The target is a four helix bundle protein from the Bacteroidota/Chlorobiota group.

Target sequence: MDDRFYTYSFEKLEVWQAARNFKKTIYQITRSFPKEEIFGLTSQIRRSVGSITSNLAEGSGRASDKERAHFTNIAYSSGLETIDHLITAFDLKYVSDEMYVELRIKLDEILNKLNSLYKYQIGRDENLKNLDK

Starting binder sequence: DDDRANSLIDAIVARMAADGATYEERAATLERIRRILQSHLDALESDGDGGSSPANKRQARLLRRMLARSEEIMEQLRAEHQ

Folding the sequences together gives this model.
Amino acid sequence: MDDRFYTYSFEKLEVWQAARNFKKTIYQITRSFPKEEIFGLTSQIRRSVGSITSNLAEGSGRASDKERAHFTNIAYSSGLETIDHLITAFDLKYVSDEMYVELRIKLDEILNKLNSLYKYQIGRDENLKNLDK
Amino acid sequence: DDDRANSLIDAIVARMAADGATYEERAATLERIRRILQSHLDALESDGDGGSSPANKRQARLLRRMLARSEEIMEQLRAEHQ
């Protein structure tokens, strides 16, 4: 194995990998949005989808499951903001019906996985709090 | 959950109606959407023991409800076309 690159723990998270691929798709489809959206919807949706991956990465650097869960929840909220932007893109006909369905399915999968990760992290934290001391 | 599945499909149908889509255009779009939904459902179910994780089960339920909703609308569309 070439040792030039270290793999950090967040890079191994299935939900981070899914969100990374989704972010790539968003960057690709927004290239076809009208140029007047460069500082509007294009910028906004790229930022919100990017926040999904960046908050998962930041959470992975935290010492406690409670702190990790907080960042997982922020990533979830960024996913909801991304839904809002996708609805706008759909309403303005920037995406086809088929592409809109595809994007909503993929984002719903990410949100379900974020919710599962959050529940896992909170469950570990609650177990530590339930130790009799 | 059922409301969320219906909301997505219903939004697309409302868009097609607002655009004045013909019967043939609406039917073709619903069929393409059905294929997308089925492809995602097939992928989930081919993942070991049919995607037994809670997240995958929830996703499969959503996809099945969307498929059912799209078929309900297609039946209505056929009836109106006659």

All the structures and binding effects described here are inferred by computation, and none has been observed experimentally.

## Trial 1: position 63

The first swap puts phenylalanine in place of Leu63 in the binder's third helix, and the predicted effect is negative. The ring still lies against target Ile105, but binder Leu37 loses its packing there, as do binder His40 and Ala55 on target Glu102 and Asn112. The extra bulk probably displaces its neighbours.

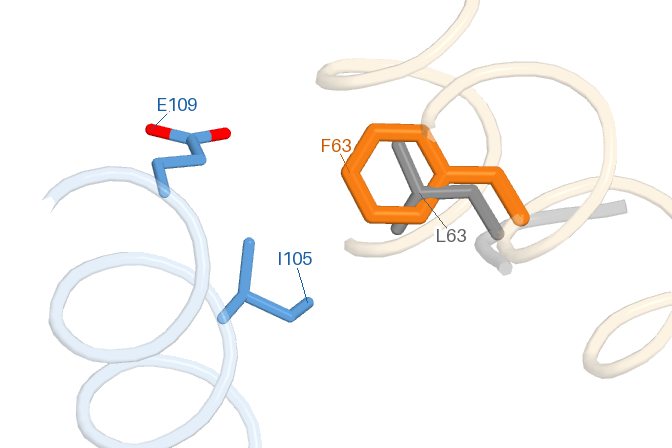
Phenylalanine in place of Leu63 near target Ile105 and Glu109, with the old side chain gray, the new one orange and target residues blue. Here and below, any dashes link polar atoms that lie close in one sampled model; some don't hold up in repeat predictions, and the text doesn't count them.

## Trial 2: position 8

Aspartate in place of Leu8, in the binder's first helix, has a negative predicted effect. Leucine packs against target Tyr100 and Arg104, whereas aspartate offers only a salt bridge to Arg104. Binder Arg4 also loses its bridge to target Asp108. The new charge pair seems a poor trade for nonpolar packing.

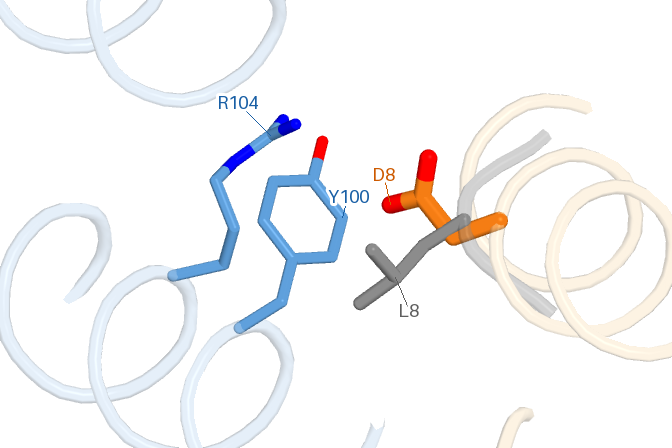
Aspartate in place of Leu8, with target Tyr100 and Arg104.

## Trial 3: position 13

With methionine in place of binder Val13, predicted binding is essentially unchanged. Neither side chain makes lasting contact with the target. Elsewhere, binder Arg15 and Arg58 gain hydrogen bonds to the target backbone and Arg4 loses its salt bridge, to no net effect.

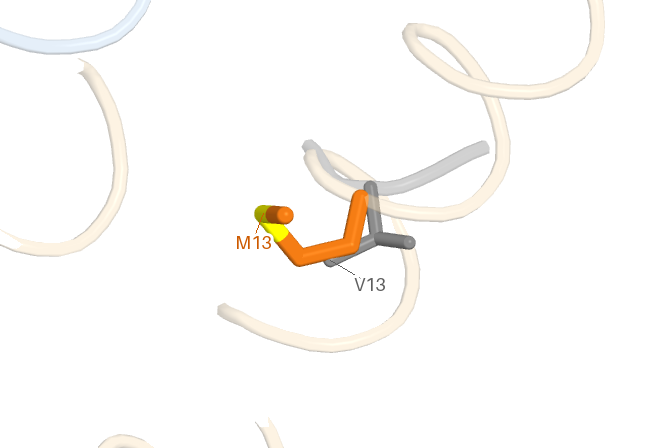
Methionine in place of Val13, with no target residue close enough to draw.

## Trial 4: positions 11, 15 and 32

The binder takes methionine in place of Ala11, isoleucine in place of Arg15 and asparagine in place of Arg32. The predicted effect is strongly negative. Met11 adds packing on target Phe90 and Tyr100, but Ile15 keeps only the Phe90 packing, giving up arginine's hydrogen bond to that residue's backbone, its contact with target Lys93 and its salt bridge to target Asp97. Asn32 reduces a salt bridge with target Glu98 to a hydrogen bond. The lost charges may matter most, though no swap is isolated.

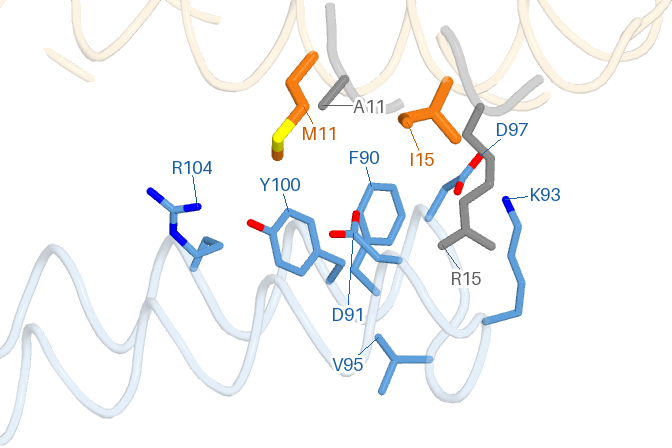
Isoleucine in place of Arg15 and methionine in place of Ala11, with target residues including Phe90, Asp97 and Tyr100.

## Trial 5: positions 8, 15 and 62

Arginine in place of Leu8, valine in place of Arg15 and valine in place of Leu62 together have a large negative predicted effect. Binder Arg8 bridges to target Asp108 but sits near the like charge of target Arg104. Val15 retains only packing on target Phe90, and Val62 no longer reaches Asp108. Any of these could contribute.

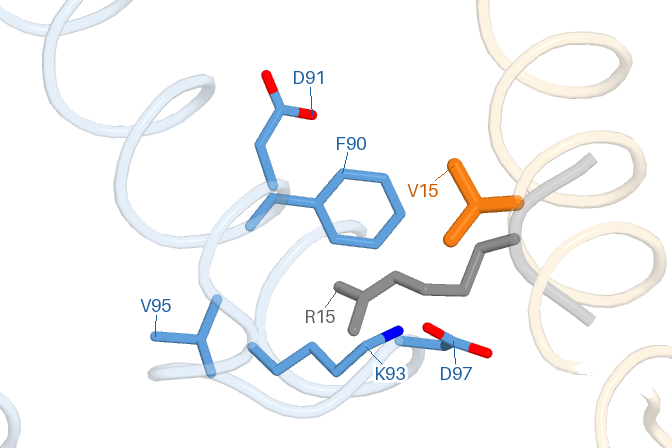
Valine in place of Arg15, with target residues including Phe90, Lys93 and Asp97.

## Trial 6: position 15

For proline in place of binder Arg15, the predicted effect is sharply negative. The arginine's contacts with target Phe90, Lys93 and Asp97 all vanish, along with binder Arg4's salt bridge. Proline also lacks the amide hydrogen a helix needs, so backbone distortion may compound the loss.

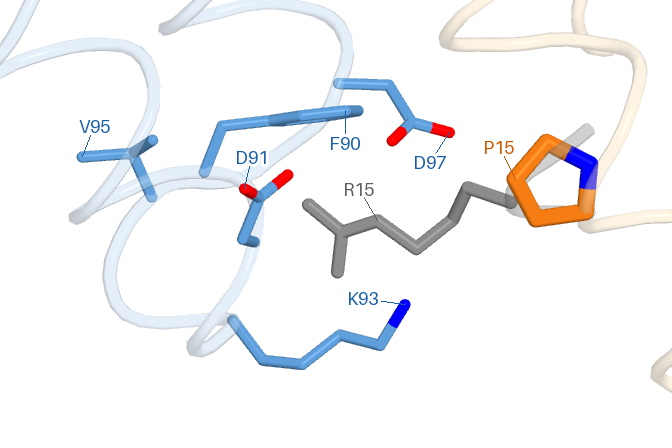
Proline in place of Arg15, with target residues including Phe90, Lys93 and Asp97.

## Trial 7: positions 15, 32 and 44

Here the binder has lysine in place of Arg15, tryptophan in place of Arg32 and tyrosine in place of Leu44. The predicted effect is strongly negative. Lys15 preserves the packing and the bridge to target Asp97, but not the hydrogen bond to target Phe90's backbone. Trp32 touches target Glu98 without pairing with its charge, while Tyr44 adds a hydrogen bond to target Glu109. Arginine's branched tip may matter at 15, but the accompanying swaps leave that open.

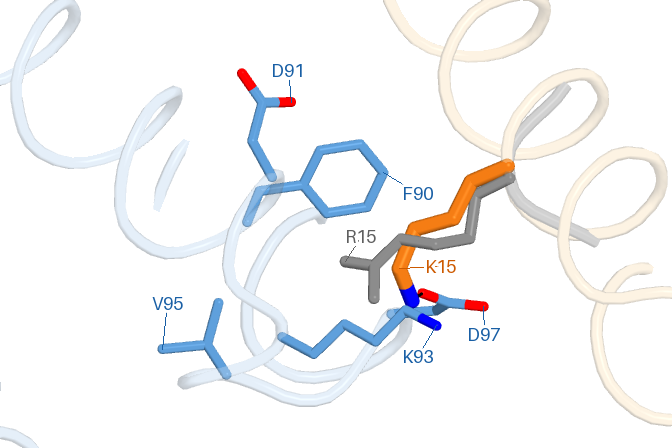
Lysine in place of Arg15, with target residues including Phe90, Lys93 and Asp97.

## Trial 8: positions 4, 8 and 59

Combining tyrosine in place of Arg4, lysine in place of Leu8 and phenylalanine in place of Gln59 gives a large negative predicted effect. Binder Tyr4 only hydrogen-bonds to target Asp108. Lys8 takes over the salt bridge, but brings positive charge close to target Arg104. Phe59 packs on the target yet cannot make glutamine's hydrogen bonds to target Asn112 and the Ile105 backbone. Repulsion and lost hydrogen bonds are both plausible costs.

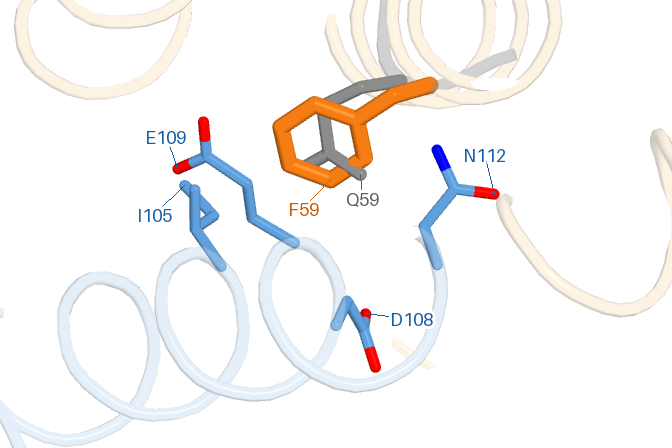
Phenylalanine in place of Gln59, with target Ile105, Asp108, Glu109 and Asn112.

## Trial 9: position 8

The predicted effect of isoleucine in place of binder Leu8 is positive. Ile8 keeps the packing on target Arg104 and lets go of target Tyr100. Binder Ala11 and Met66 now pack on target Phe90 and Ile105 respectively, and binder Arg58 hydrogen-bonds to the backbone of target Asn112, though His40 loses some packing. The branched side chain may seat the binder better overall. This variant becomes the parent sequence.

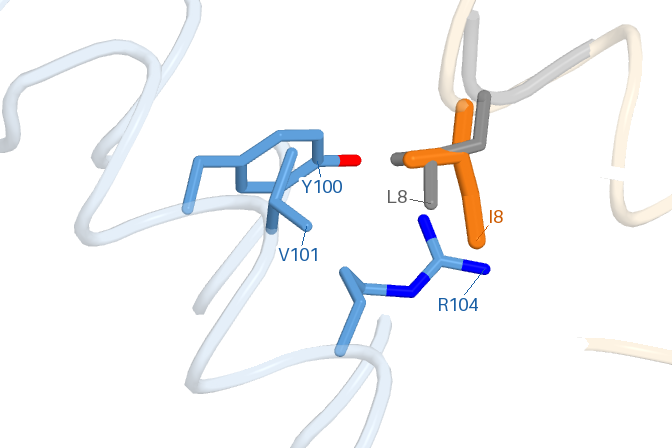
Isoleucine in place of Leu8, with target Tyr100, Val101 and Arg104.

## Trial 10: positions 12, 33 and 36

Tyrosine in place of Ile12, leucine in place of Ile33 and tryptophan in place of Ile36 have a strongly negative predicted effect. The complex cannot be placed reliably, so the new contacts are unknown. In the parent sequence, these binder isoleucines pack along target Phe90, Asp97, Glu98, Tyr100, Val101 and Glu102, where large rings may simply not fit.

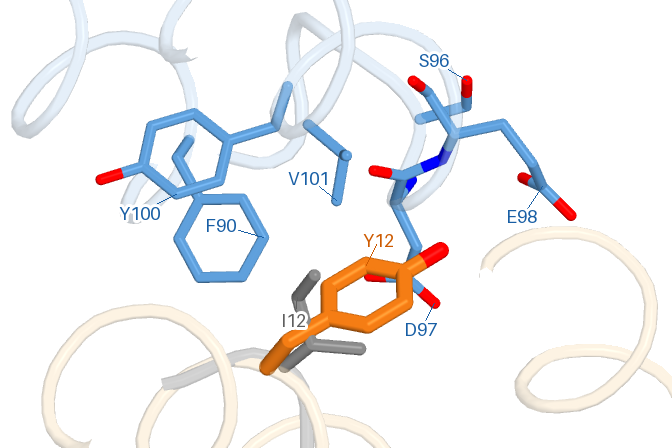
Tyrosine in place of Ile12, overlaid on the parent's pose, with target residues including Phe90, Asp97 and Tyr100.

## Trial 11: positions 8, 9 and 68

The binder gets leucine in place of Ile8, methionine in place of Ile9 and lysine in place of Ala68, with a neutral predicted effect. Leu8 regains target Tyr100, the other swaps stay clear of the target, and contacts shuffle elsewhere. Isoleucine's earlier advantage may therefore depend on context. The parent sequence keeps Ile8.

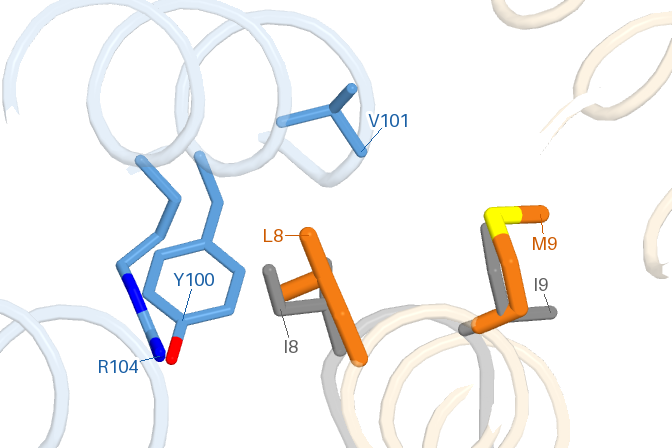
Leucine in place of Ile8 and methionine in place of Ile9, with target Tyr100, Val101 and Arg104.

## Trial 12: positions 8, 29 and 59

With tryptophan in place of Ile8, tyrosine in place of Thr29 and asparagine in place of Gln59, the predicted effect is heavily negative. No dependable binding arrangement emerges. The rings might crowd target Arg104 and Asp97, where binder Ile8 and Thr29 sit, and asparagine may be too short for glutamine's hydrogen bonds, but these are guesses.

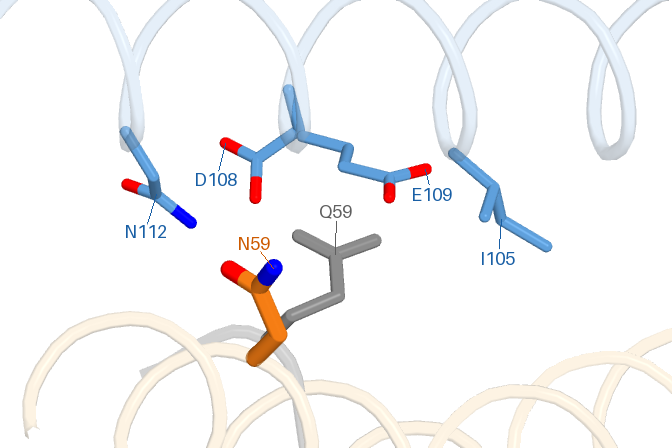
Asparagine in place of Gln59, overlaid on the parent's pose, with target Ile105, Asp108, Glu109 and Asn112.

## Trial 13: position 1

Serine in place of Asp1 leaves predicted binding about where it was. Neither residue engages the target from this loop at the binder's tip, so the charge appears dispensable.

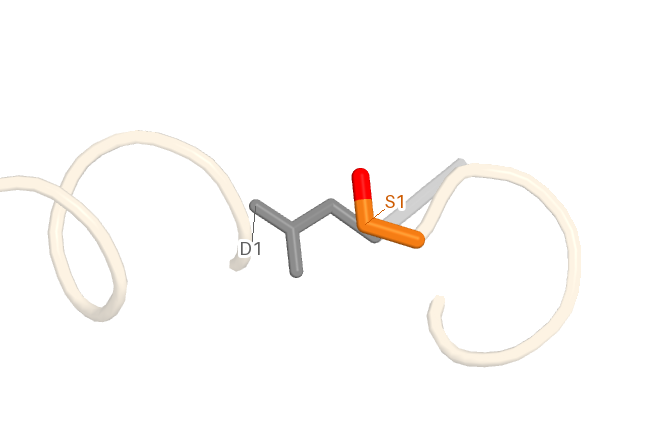
Serine in place of Asp1, with no target residue near enough to show.

## Trial 14: positions 4, 12 and 63

The swaps are lysine in place of Arg4, leucine in place of Ile12 and valine in place of Leu63, and their predicted effect is negative. Binder Lys4 keeps the bridge to target Asp108, and Leu12 trades target Tyr100 for Val101. Val63 only grazes target Ile105, while binder Leu37 and Ala55 lose their packing. Weakened packing around Ile105, also seen with Phe63, is a plausible cause.

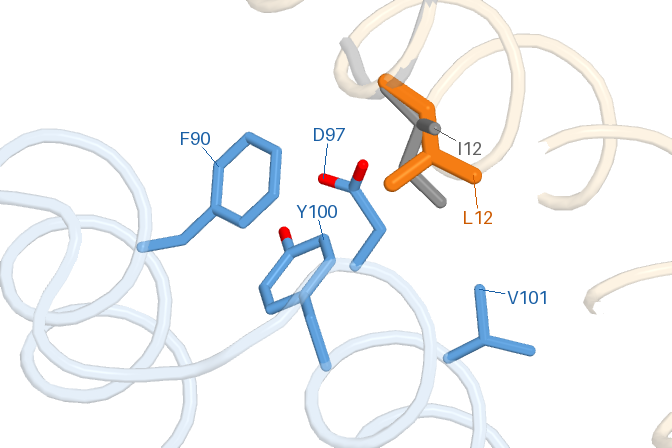
Leucine in place of Ile12, with target Phe90, Asp97, Tyr100 and Val101.

## Trial 15: positions 12, 19 and 37

Valine in place of Ile12, glutamate in place of Asp19 and isoleucine in place of Leu37 produce a positive predicted effect. Binder Val12 holds target Phe90 and Asp97 but releases Tyr100. The longer Glu19 adds packing to the salt bridge with target Lys93, and Ile37 merely brushes target Val101 and Ile105. Binder His40 regains packing on target Glu102, while Ala11 loses Phe90. These contacts do not clearly explain the gain. All three swaps enter the parent sequence.

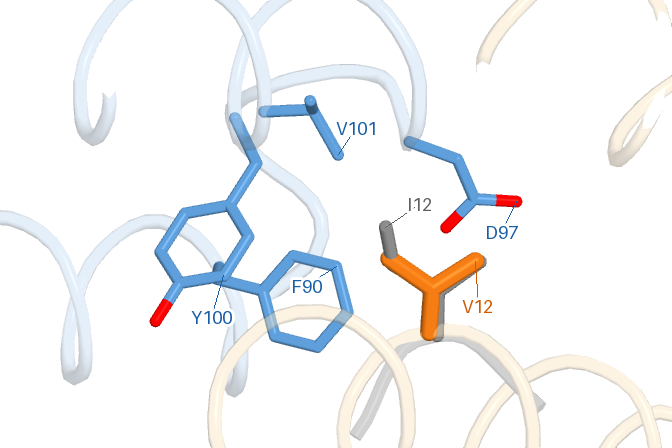
Valine in place of Ile12, with target Phe90, Asp97, Tyr100 and Val101.

## Trial 16: position 32

Lysine in place of binder Arg32 has no appreciable predicted effect. Both pack on target Glu98 and form a salt bridge with it, so either long, positive side chain seems to serve. Arg32 stays.

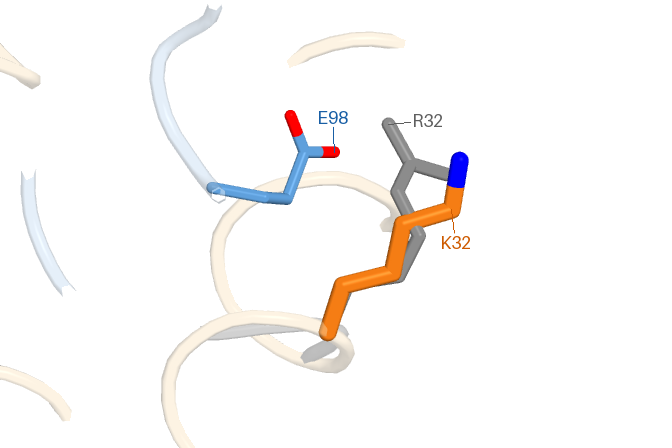
Lysine in place of Arg32, with target Glu98.

## Trial 17: position 19

The predicted effect is neutral for aspartate in place of binder Glu19. The bridge to target Lys93 survives, and binder Arg15 picks up the packing that glutamate provided. This suggests that the earlier gain owes more to Val12, Ile37 or both. Glu19 remains.

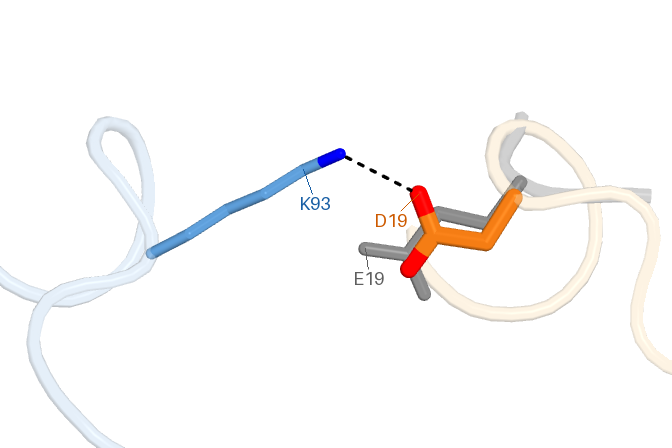
Aspartate in place of Glu19, with target Lys93.

## Trial 18: positions 8, 58 and 59

Glutamate in place of Ile8, threonine in place of Arg58 and histidine in place of Gln59 have a negative predicted effect. Binder Glu8 pairs with target Arg104 but approaches the like charge of target Asp108. Thr58 keeps packing on target Asn112 and removes a positive charge near target Lys119. His59 packs but loses glutamine's hydrogen bonds to Asn112 and the backbone of target Ile105 and Glu109. The changes at 8 and 59 seem the likelier costs.

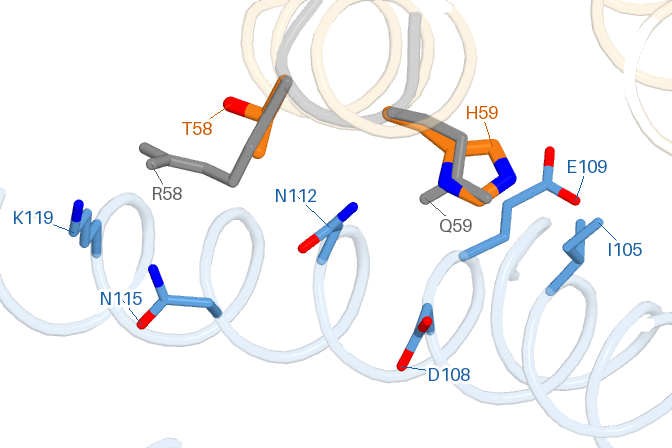
Histidine in place of Gln59 and threonine in place of Arg58, with target residues including Ile105, Glu109, Asn112 and Lys119.

## What the target wants

The best design comes from trial 15 and carries Ile8, Val12, Glu19 and Ile37. Its predicted binding is far better than the starting design's, with a confidently modelled interface.

Final binder sequence: DDDRANSIIDAVVARMAAEGATYEERAATLERIRRIIQSHLDALESDGDGGSSPANKRQARLLRRMLARSEEIMEQLRAEHQ

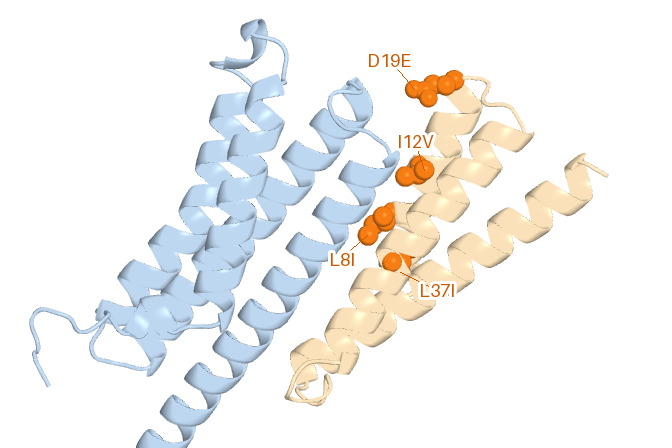
The final complex, with the target pale blue, the binder pale orange and side chains that differ from the start as orange spheres.

The predictions favor compact aliphatic side chains along the binder's helices: isoleucine or leucine at 8 against target Arg104, valine at 12 against target Phe90 and Asp97, and leucine at 63 against target Ile105. Binder Ile33 and Ile36 extend this packing over target Val101, Glu98 and Glu102, though neither is tested alone.

Among polar binder residues, they favor Arg15 for target Asp97 and the nearby backbone, and Gln59 for target Asn112 and the backbone of Ile105 and Glu109. Every variant replacing either fares worse, although most include other swaps. Either acid suits position 19 opposite target Lys93, and arginine or lysine suits 32 opposite target Glu98.

The predictions discourage proline at 15, phenylalanine at 63 and charge at 8, which lies near the oppositely charged target Arg104 and Asp108. Less certainly, they also disfavor large rings at 8, 12, 29 and 36.